Side chains at a nanobody interface with a butyrophilin-like protein

The starting design is a nanobody modelled with its CDR1 and CDR2 loops resting against the strands of its target, butyrophilin subfamily 1 member A1-like from Archelosauria. All structures here, and all judgments of whether binding rises, falls or holds, are computed rather than measured.

Target: MLDLDTANPWLIVSEDQKSVRRDDKQQDLPDNPERFDTDPCVLGCEGFSSGRHYWEVEVGDGKDWAVGVARESVRRKGESTFISDEGVWAVQRWGGQFQALTSPVTPLSMNWVPRRVGIYLDYDRGQVAFFDADNESLIFTFPLASFMRERIHPWLWVWNSPLSLCH

Starting binder: QVQLVESGGGLVQPGGSLRLSCAASGSDDIVVREGWYRQAPGEQRESVASMFLFVITYYADSVKGRFTISRDNAKNTVALQMNSLKPEDTAVYYCHAKVSAIGGAEDYWGQGTQVTVSS

Predicted structure:
Amino acid sequence: MLDLDTANPWLIVSEDQKSVRRDDKQQDLPDNPERFDTDPCVLGCEGFSSGRHYWEVEVGDGKDWAVGVARESVRRKGESTFISDEGVWAVQRWGGQFQALTSPVTPLSMNWVPRRVGIYLDYDRGQVAFFDADNESLIFTFPLASFMRERIHPWLWVWNSPLSLCH
Amino acid sequence: QVQLVESGGGLVQPGGSLRLSCAASGSDDIVVREGWYRQAPGEQRESVASMFLFVITYYADSVKGRFTISRDNAKNTVALQMNSLKPEDTAVYYCHAKVSAIGGAEDYWGQGTQVTVSS
Repeated sequence: MLDLDTANPWLIVSEDQKSVRRDDKQQDLPDNPERFDTDPCVLGCEGFSSGRHYWEVEVGDGKDWAVGVARESVRRKGESTFISDEGVWAVQRWGGQFQALTSPVTPLSMNWVPRRVGIYLDYDRGQVAFFDADNESLIFTFPLASFMRERIHPWLWVWNSPLSLCH
Repeated sequence: QVQLVESGGGLVQPGGSLRLSCAASGSDDIVVREGWYRQAPGEQRESVASMFLFVITYYADSVKGRFTISRDNAKNTVALQMNSLKPEDTAVYYCHAKVSAIGGAEDYWGQGTQVTVSS
């Protein structure tokens, strides 16, 4: 579920902690150390430190979003560049264009638009991969990732469209 | 290159049980789907059970509740526990893996192991 204490003040997390949207005004939230204060990001509550994990994010028809995983130490304060060298492994759609957030960023040529993105994490092997959950097609597989023995959390970047965690 | 090696087939009476095992080797690429297919003489090969990304299981209606797919990650093996076997389960059973690769996915198959359910 989504971690309310990490959510950027522009974000509204649903009562069941599965959905998040960006609002047109900032929420009156504490400036605790774990909260993203600039970037419209939120983490999942569960930090993984071993094993294989899979979850899905409903992205719907949104043209601007990013979904993936992040190290617990990911930068929370000020603007950041969210790429694999900075501890974020994600796929984004920006202006309708798809990219993997590698270092440097990798454009993705896709002839379809996923509505639900599957995120696969194998912590022990350092594998992060992304699938279209509806047709089980591979979107992107990151090169072997270094998690630096940190907990790895679900990570969402939210713009004009809501995002929802699914099983 | 992924290599799949099946074991555990044989002859069993109706109502009996068998456990098939499939050992995988050869690649660190992500296995997108793995599982078991079967083919009886004169019939098309059909999916029996599979796992998507090691977490989401699927079963054919004809085996649901009787067969169980499982994985031993340490040994890199996938197993099919077949209980309450019926004569119509008689077939050659094939281990299958769909592995991620540049430009899509590749399918790999085992040699097949015969399962015969007969009195």

Numbering is sequential along each chain, not by an antibody scheme. In the binder's CDR1, I30 lies against target Y120, V32 against target F131, and R33 forms a salt bridge with target E136. CDR2 residues F52, L53, F54 and V55 together cover target R52, Y54, Y120, F131 and E136. Each step changes the binder and is compared with the baseline, the best design so far.

The first step makes I30K in CDR1 and L53S in CDR2, and predicted engagement of the target falls. Both original side chains rest on target Y120, with L53 also reaching Y54 and F131. The variant has no reliable pose. Charged and small polar groups are probably poor covers for these aromatic rings.

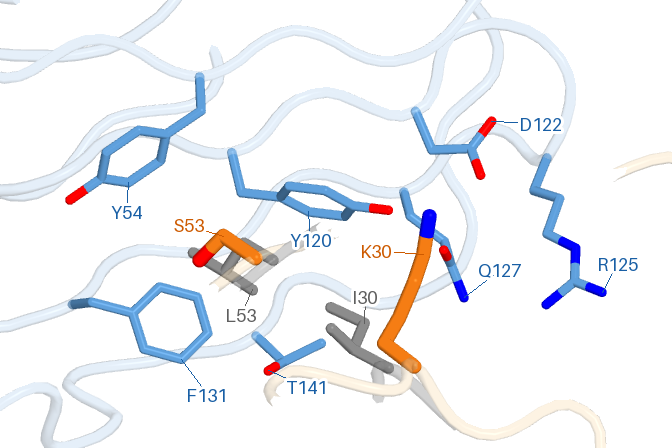
L53S and I30K on the earlier pose near target Y54, Y120 and F131, with old side chains gray, new ones orange and target residues blue. Here and below, any dashes link polar atoms that lie close in one sampled model; some don't hold up in repeat predictions, and the text doesn't count them.

Next, F54G and V55L in CDR2 are predicted to improve binding. F54 lay against target R52 and Y120, and V55 against Y54, whereas the glycine only grazes R52 and the leucine only grazes Y54. These thinner contacts do not explain the gain, though glycine may let the loop bend more easily. Both changes enter the baseline.

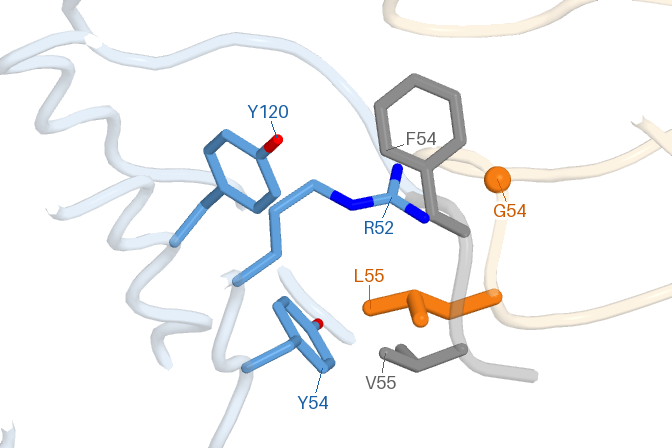
V55L and F54G with target R52, Y54 and Y120.

After D29Q, I30Y and R33H in CDR1 and F52R in CDR2, predicted binding is worse than the baseline's. The pose shifts. The tyrosine spreads over target Y120, A129, F131 and L138, and the new arginine pairs with target E56 and E136. However, the histidine loses R33's salt bridge to E136, and binder D28 lets go of target R125 and Q127. Attractive new contacts need not add up to a better design.

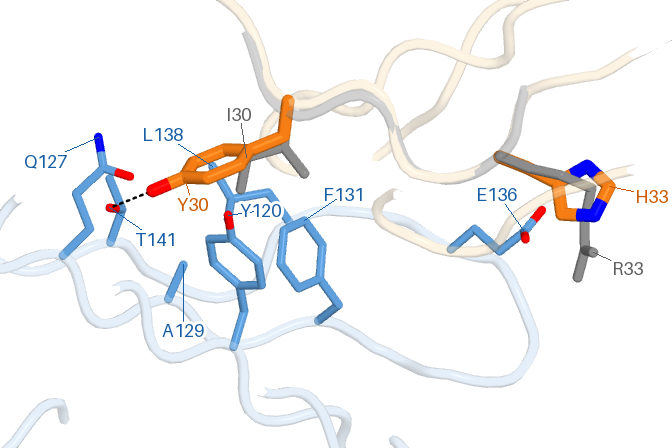
I30Y and R33H, with the old binder laid onto the new pose, near target Y120, F131 and E136.

Versus the baseline, G54D with L55T is expected to bind worse. The original CDR2 residues only brush target R52 and Y54, yet replacing them leaves no dependable pose. Aspartate might seem a natural partner for that arginine, but the loop may need glycine's flexibility or leucine's hydrophobic bulk more.

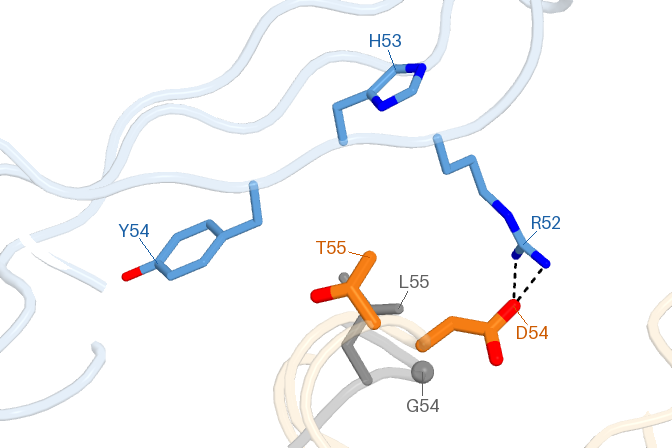
L55T and G54D with target R52, H53 and Y54.

The variant with D28S, R33P, G54E and, in CDR3, S100L is predicted to have much lower affinity. It removes the salt bridges from D28 to target R125 and from R33 to target E136, along with the serine hydroxyl at a position that hydrogen-bonds to target T141. Proline also constrains the CDR1 backbone. With no trustworthy pose, these possible causes cannot be separated.

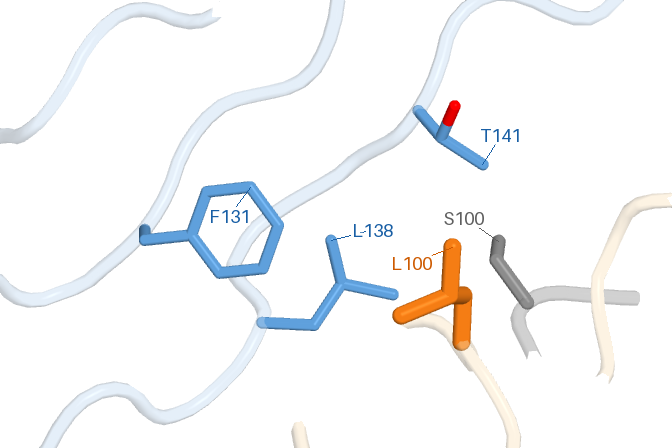
S100L with target F131, L138 and T141.

With D28N and S100R, modelled engagement drops sharply. Asparagine keeps aspartate's shape but lacks the charge that pairs with target R125, while arginine is far longer than the serine beside target T141. The model cannot place this variant with confidence. Crowding at position 100 is one possible reason.

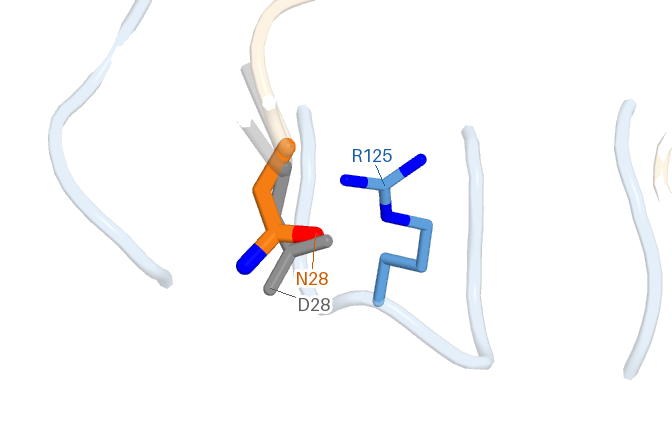
D28N with target R125.

D28I and E34M, both in CDR1, are predicted to leave binding about the same, so the baseline stays. Isoleucine gives up the salt bridge and only skims target R125, while binder D29 gains a backbone hydrogen bond to target Q127. Position 34 has no lasting contact either way. The D28 salt bridge therefore seems dispensable, which points suspicion toward S100R in the previous step.

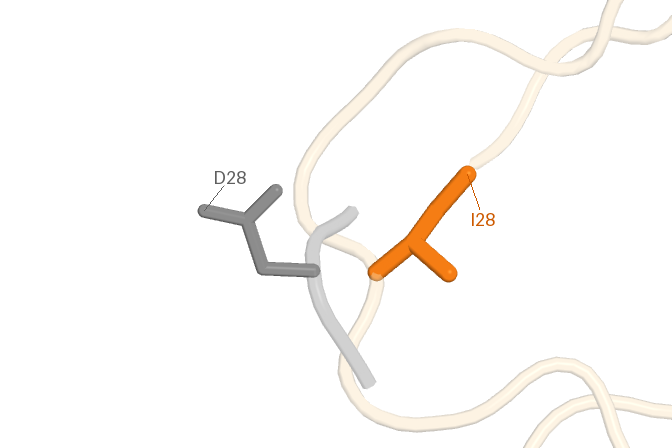
D28I, with the old binder laid onto the new pose and no target residue near enough to draw.

After I30F, F52L, A101R and G103N, predicted binding is better than the baseline's. The pose shifts and binder D28 loses its bonds. Phenylalanine extends position 30 from target Y120 and Q127 onto A129, F131, L138 and T141, while the smaller L52 keeps only Y54. In CDR3, positions 101 and 103 previously had no steady contact. Now both form backbone-to-backbone hydrogen bonds with target L138, and N103 also lies against target M110 and N111 and bonds to the backbone of S109 and N111.

Broader hydrophobic cover and an anchored CDR3 plausibly explain the gain, though no single change can be credited. All four are carried forward.

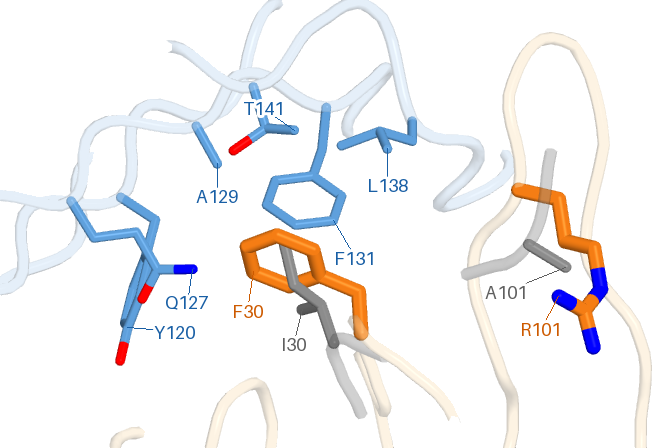
I30F and A101R, with the old binder laid onto the new pose, near target Y120, F131 and L138.

Versus this baseline, F30K with L53Y is expected to bind far worse, and no credible pose emerges. F30 and L53 share the surface of target Y120 and F131. Lysine would bring a charge onto that patch, and tyrosine may be too large for the space leucine fills beside target Y54.

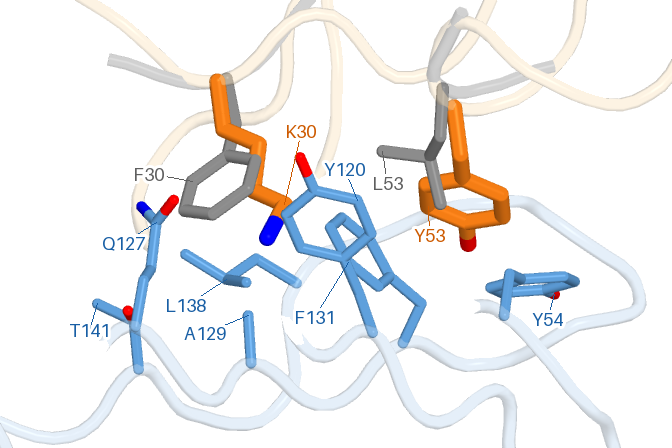
L53Y and F30K on the earlier pose near target Y54, Y120 and F131.

The variant with R33W, L53K, L55V and S100A is classed as strongly affinity-lowering in the prediction. It discards the salt bridge to target E136, puts a charge among the aromatic rings, shortens L55, which by now rests on target R52, H53 and Y120, and removes the serine hydroxyl. Its placement is too uncertain to show new contacts.

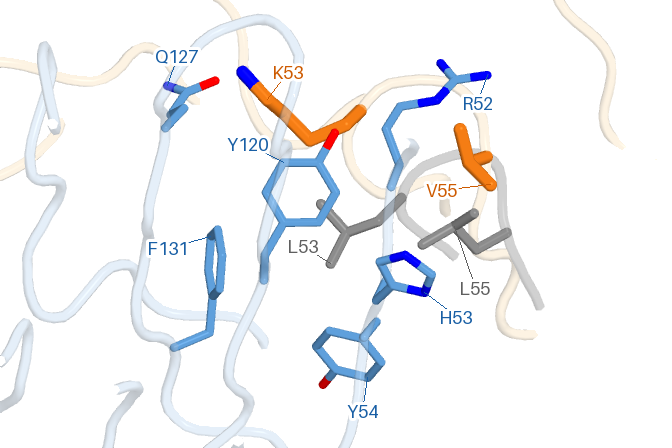
L53K and L55V with target R52, H53, Y54, Y120 and F131.

With S100A and I102E in CDR3, predicted engagement is comparable to the baseline's, and neither change is kept. Alanine loses serine's hydrogen bond to the backbone of target E136 but still sits against F131 and L138. Glutamate barely reaches L138, where isoleucine packed, and binder N103 loses its backbone bond there. The hydroxyl appears optional, so S100A alone is unlikely to explain the previous step.

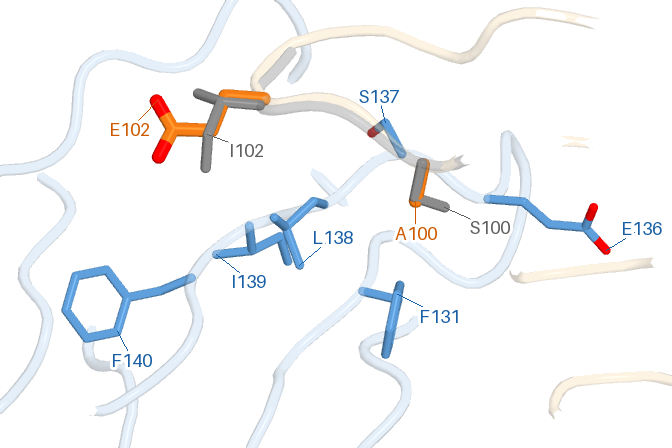
S100A and I102E with target F131 and E136 through F140.

Y58D in CDR2 and G104S in CDR3 are predicted to improve binding. Position 58 has no steady target contact before or after, and position 104 remains only loosely in touch with target W112, S137 and L138. Binder I56 loses contact with target H167. Nothing in these contacts accounts for the gain, but both changes join the baseline.

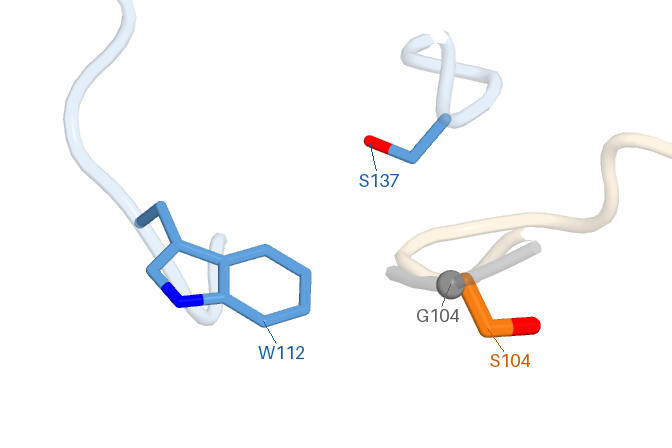
G104S with target W112 and S137.

After S100Y and S104R, predicted binding is far worse than the baseline's, with no convincing pose. S100 is tucked against target F131, S137 and L138, where tyrosine may not fit, and arginine adds bulk near target W112. Leucine, arginine and tyrosine at position 100 have all accompanied large losses, suggesting limited room.

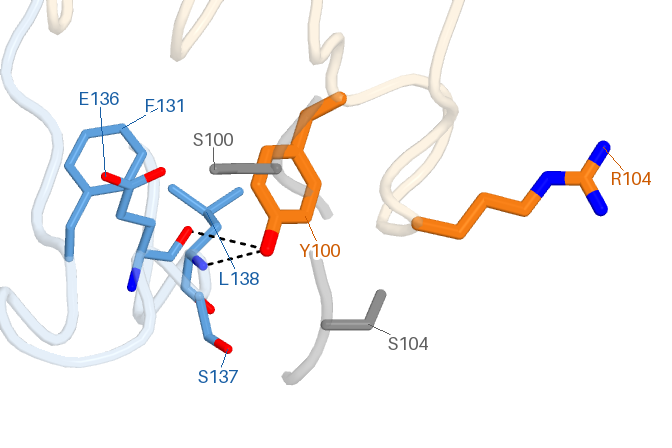
S100Y and S104R with target F131, E136, S137 and L138.

Versus the baseline, L53D with the CDR3 changes K98H, R101K and A105G is expected to bind far worse. Aspartate replaces the leucine covering target Y54, Y120 and F131, and burying a carboxylate there would be costly. Histidine is shorter and less often charged than K98, which forms a salt bridge with target E136. Either could matter, but the pose is too uncertain to tell.

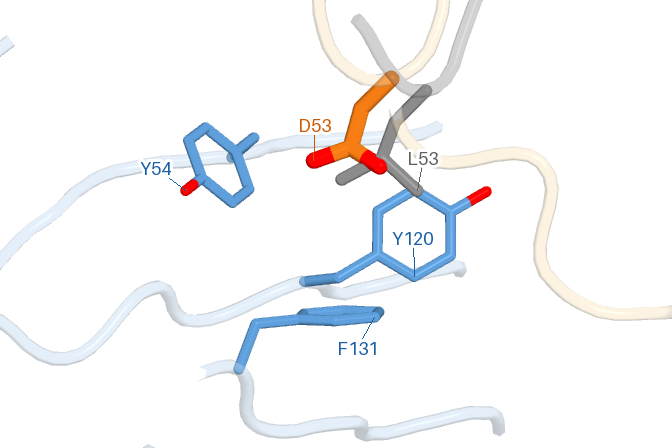
L53D with target Y54, Y120 and F131.

The variant with L53A and L55F is predicted to have lower affinity. Phenylalanine touches the same target residues as L55, namely R52, H53 and Y120. Alanine keeps Y120 but loses Y54, F131 and the backbone hydrogen bond to R52. The lost contacts point to position 53, where even a nonpolar replacement seems to need leucine's reach.

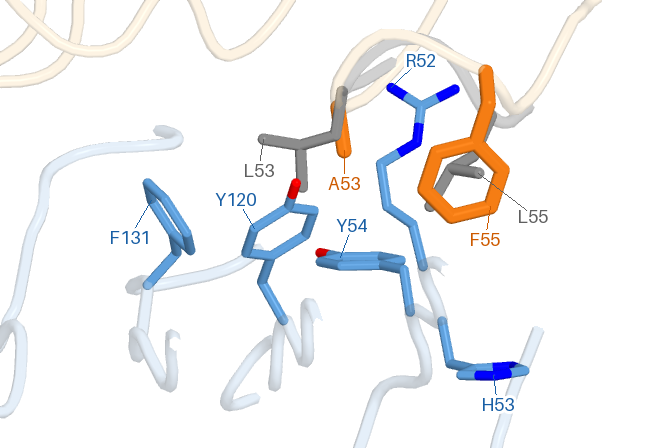
L55F and L53A with target R52, H53, Y54, Y120 and F131.

With F30L, K98R, N103P and A105T, modelled engagement is greatly reduced. Leucine keeps target Y120 and F131 but loses Q127 and A129, while arginine preserves the salt bridge to E136. Proline, which has no backbone NH, gives up N103's bonds to target S109, N111 and L138. Binder R101 also loses its bond to L138, and T105 makes only glancing contacts. A loosened CDR3 and thinner packing at position 30 probably both contribute.

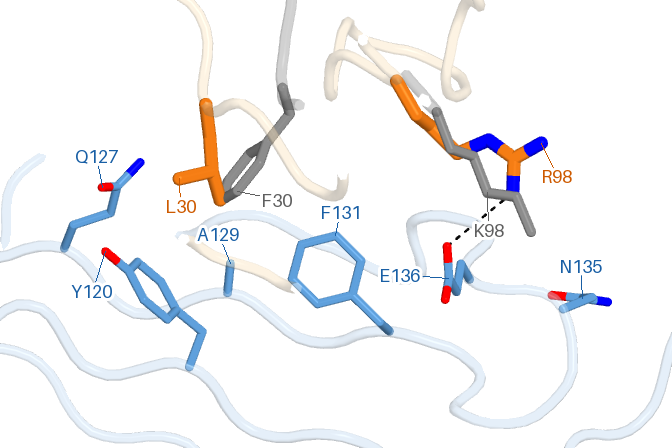
F30L and K98R with target Y120, Q127, A129, F131 and E136.

The best design overall carries I30F, F52L, F54G, V55L, Y58D, A101R, G103N and G104S. It is predicted to bind far better than the start, and its interface is modelled with confidence.

Final binder: QVQLVESGGGLVQPGGSLRLSCAASGSDDFVVREGWYRQAPGEQRESVASMLLGLITDYADSVKGRFTISRDNAKNTVALQMNSLKPEDTAVYYCHAKVSRINSAEDYWGQGTQVTVSS

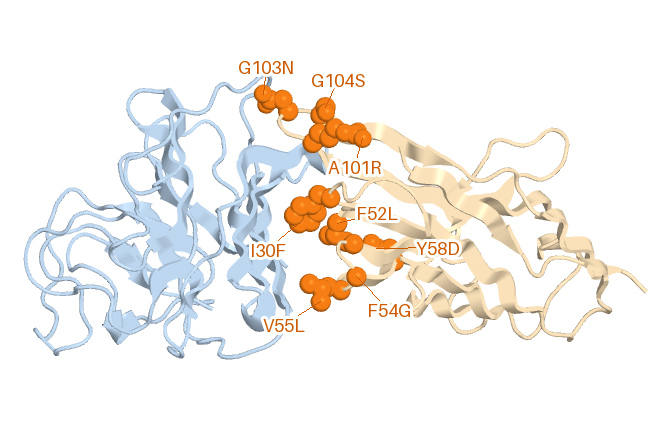
The final complex, with the target pale blue, the binder pale orange and side chains that differ from the start as orange spheres.

For this target, the predictions favor hydrophobic cover of Y54, Y120 and F131, supplied by binder F30 and L53 with support from V32, L52, L55 and I56. They favor glycine at binder position 54, basic side chains at 33 and 98 facing target E136, and a small residue at 100. They also favor a CDR3 whose backbone at 101 and 103 bonds to target L138, with N103 reaching the S109 to N111 loop. Binder position 28 seems tolerant. What they disfavor, mostly on the evidence of combined changes, is lysine at 30, any of the tested replacements for L53, acids at 54, bulk at 100 and proline at 33 or 103.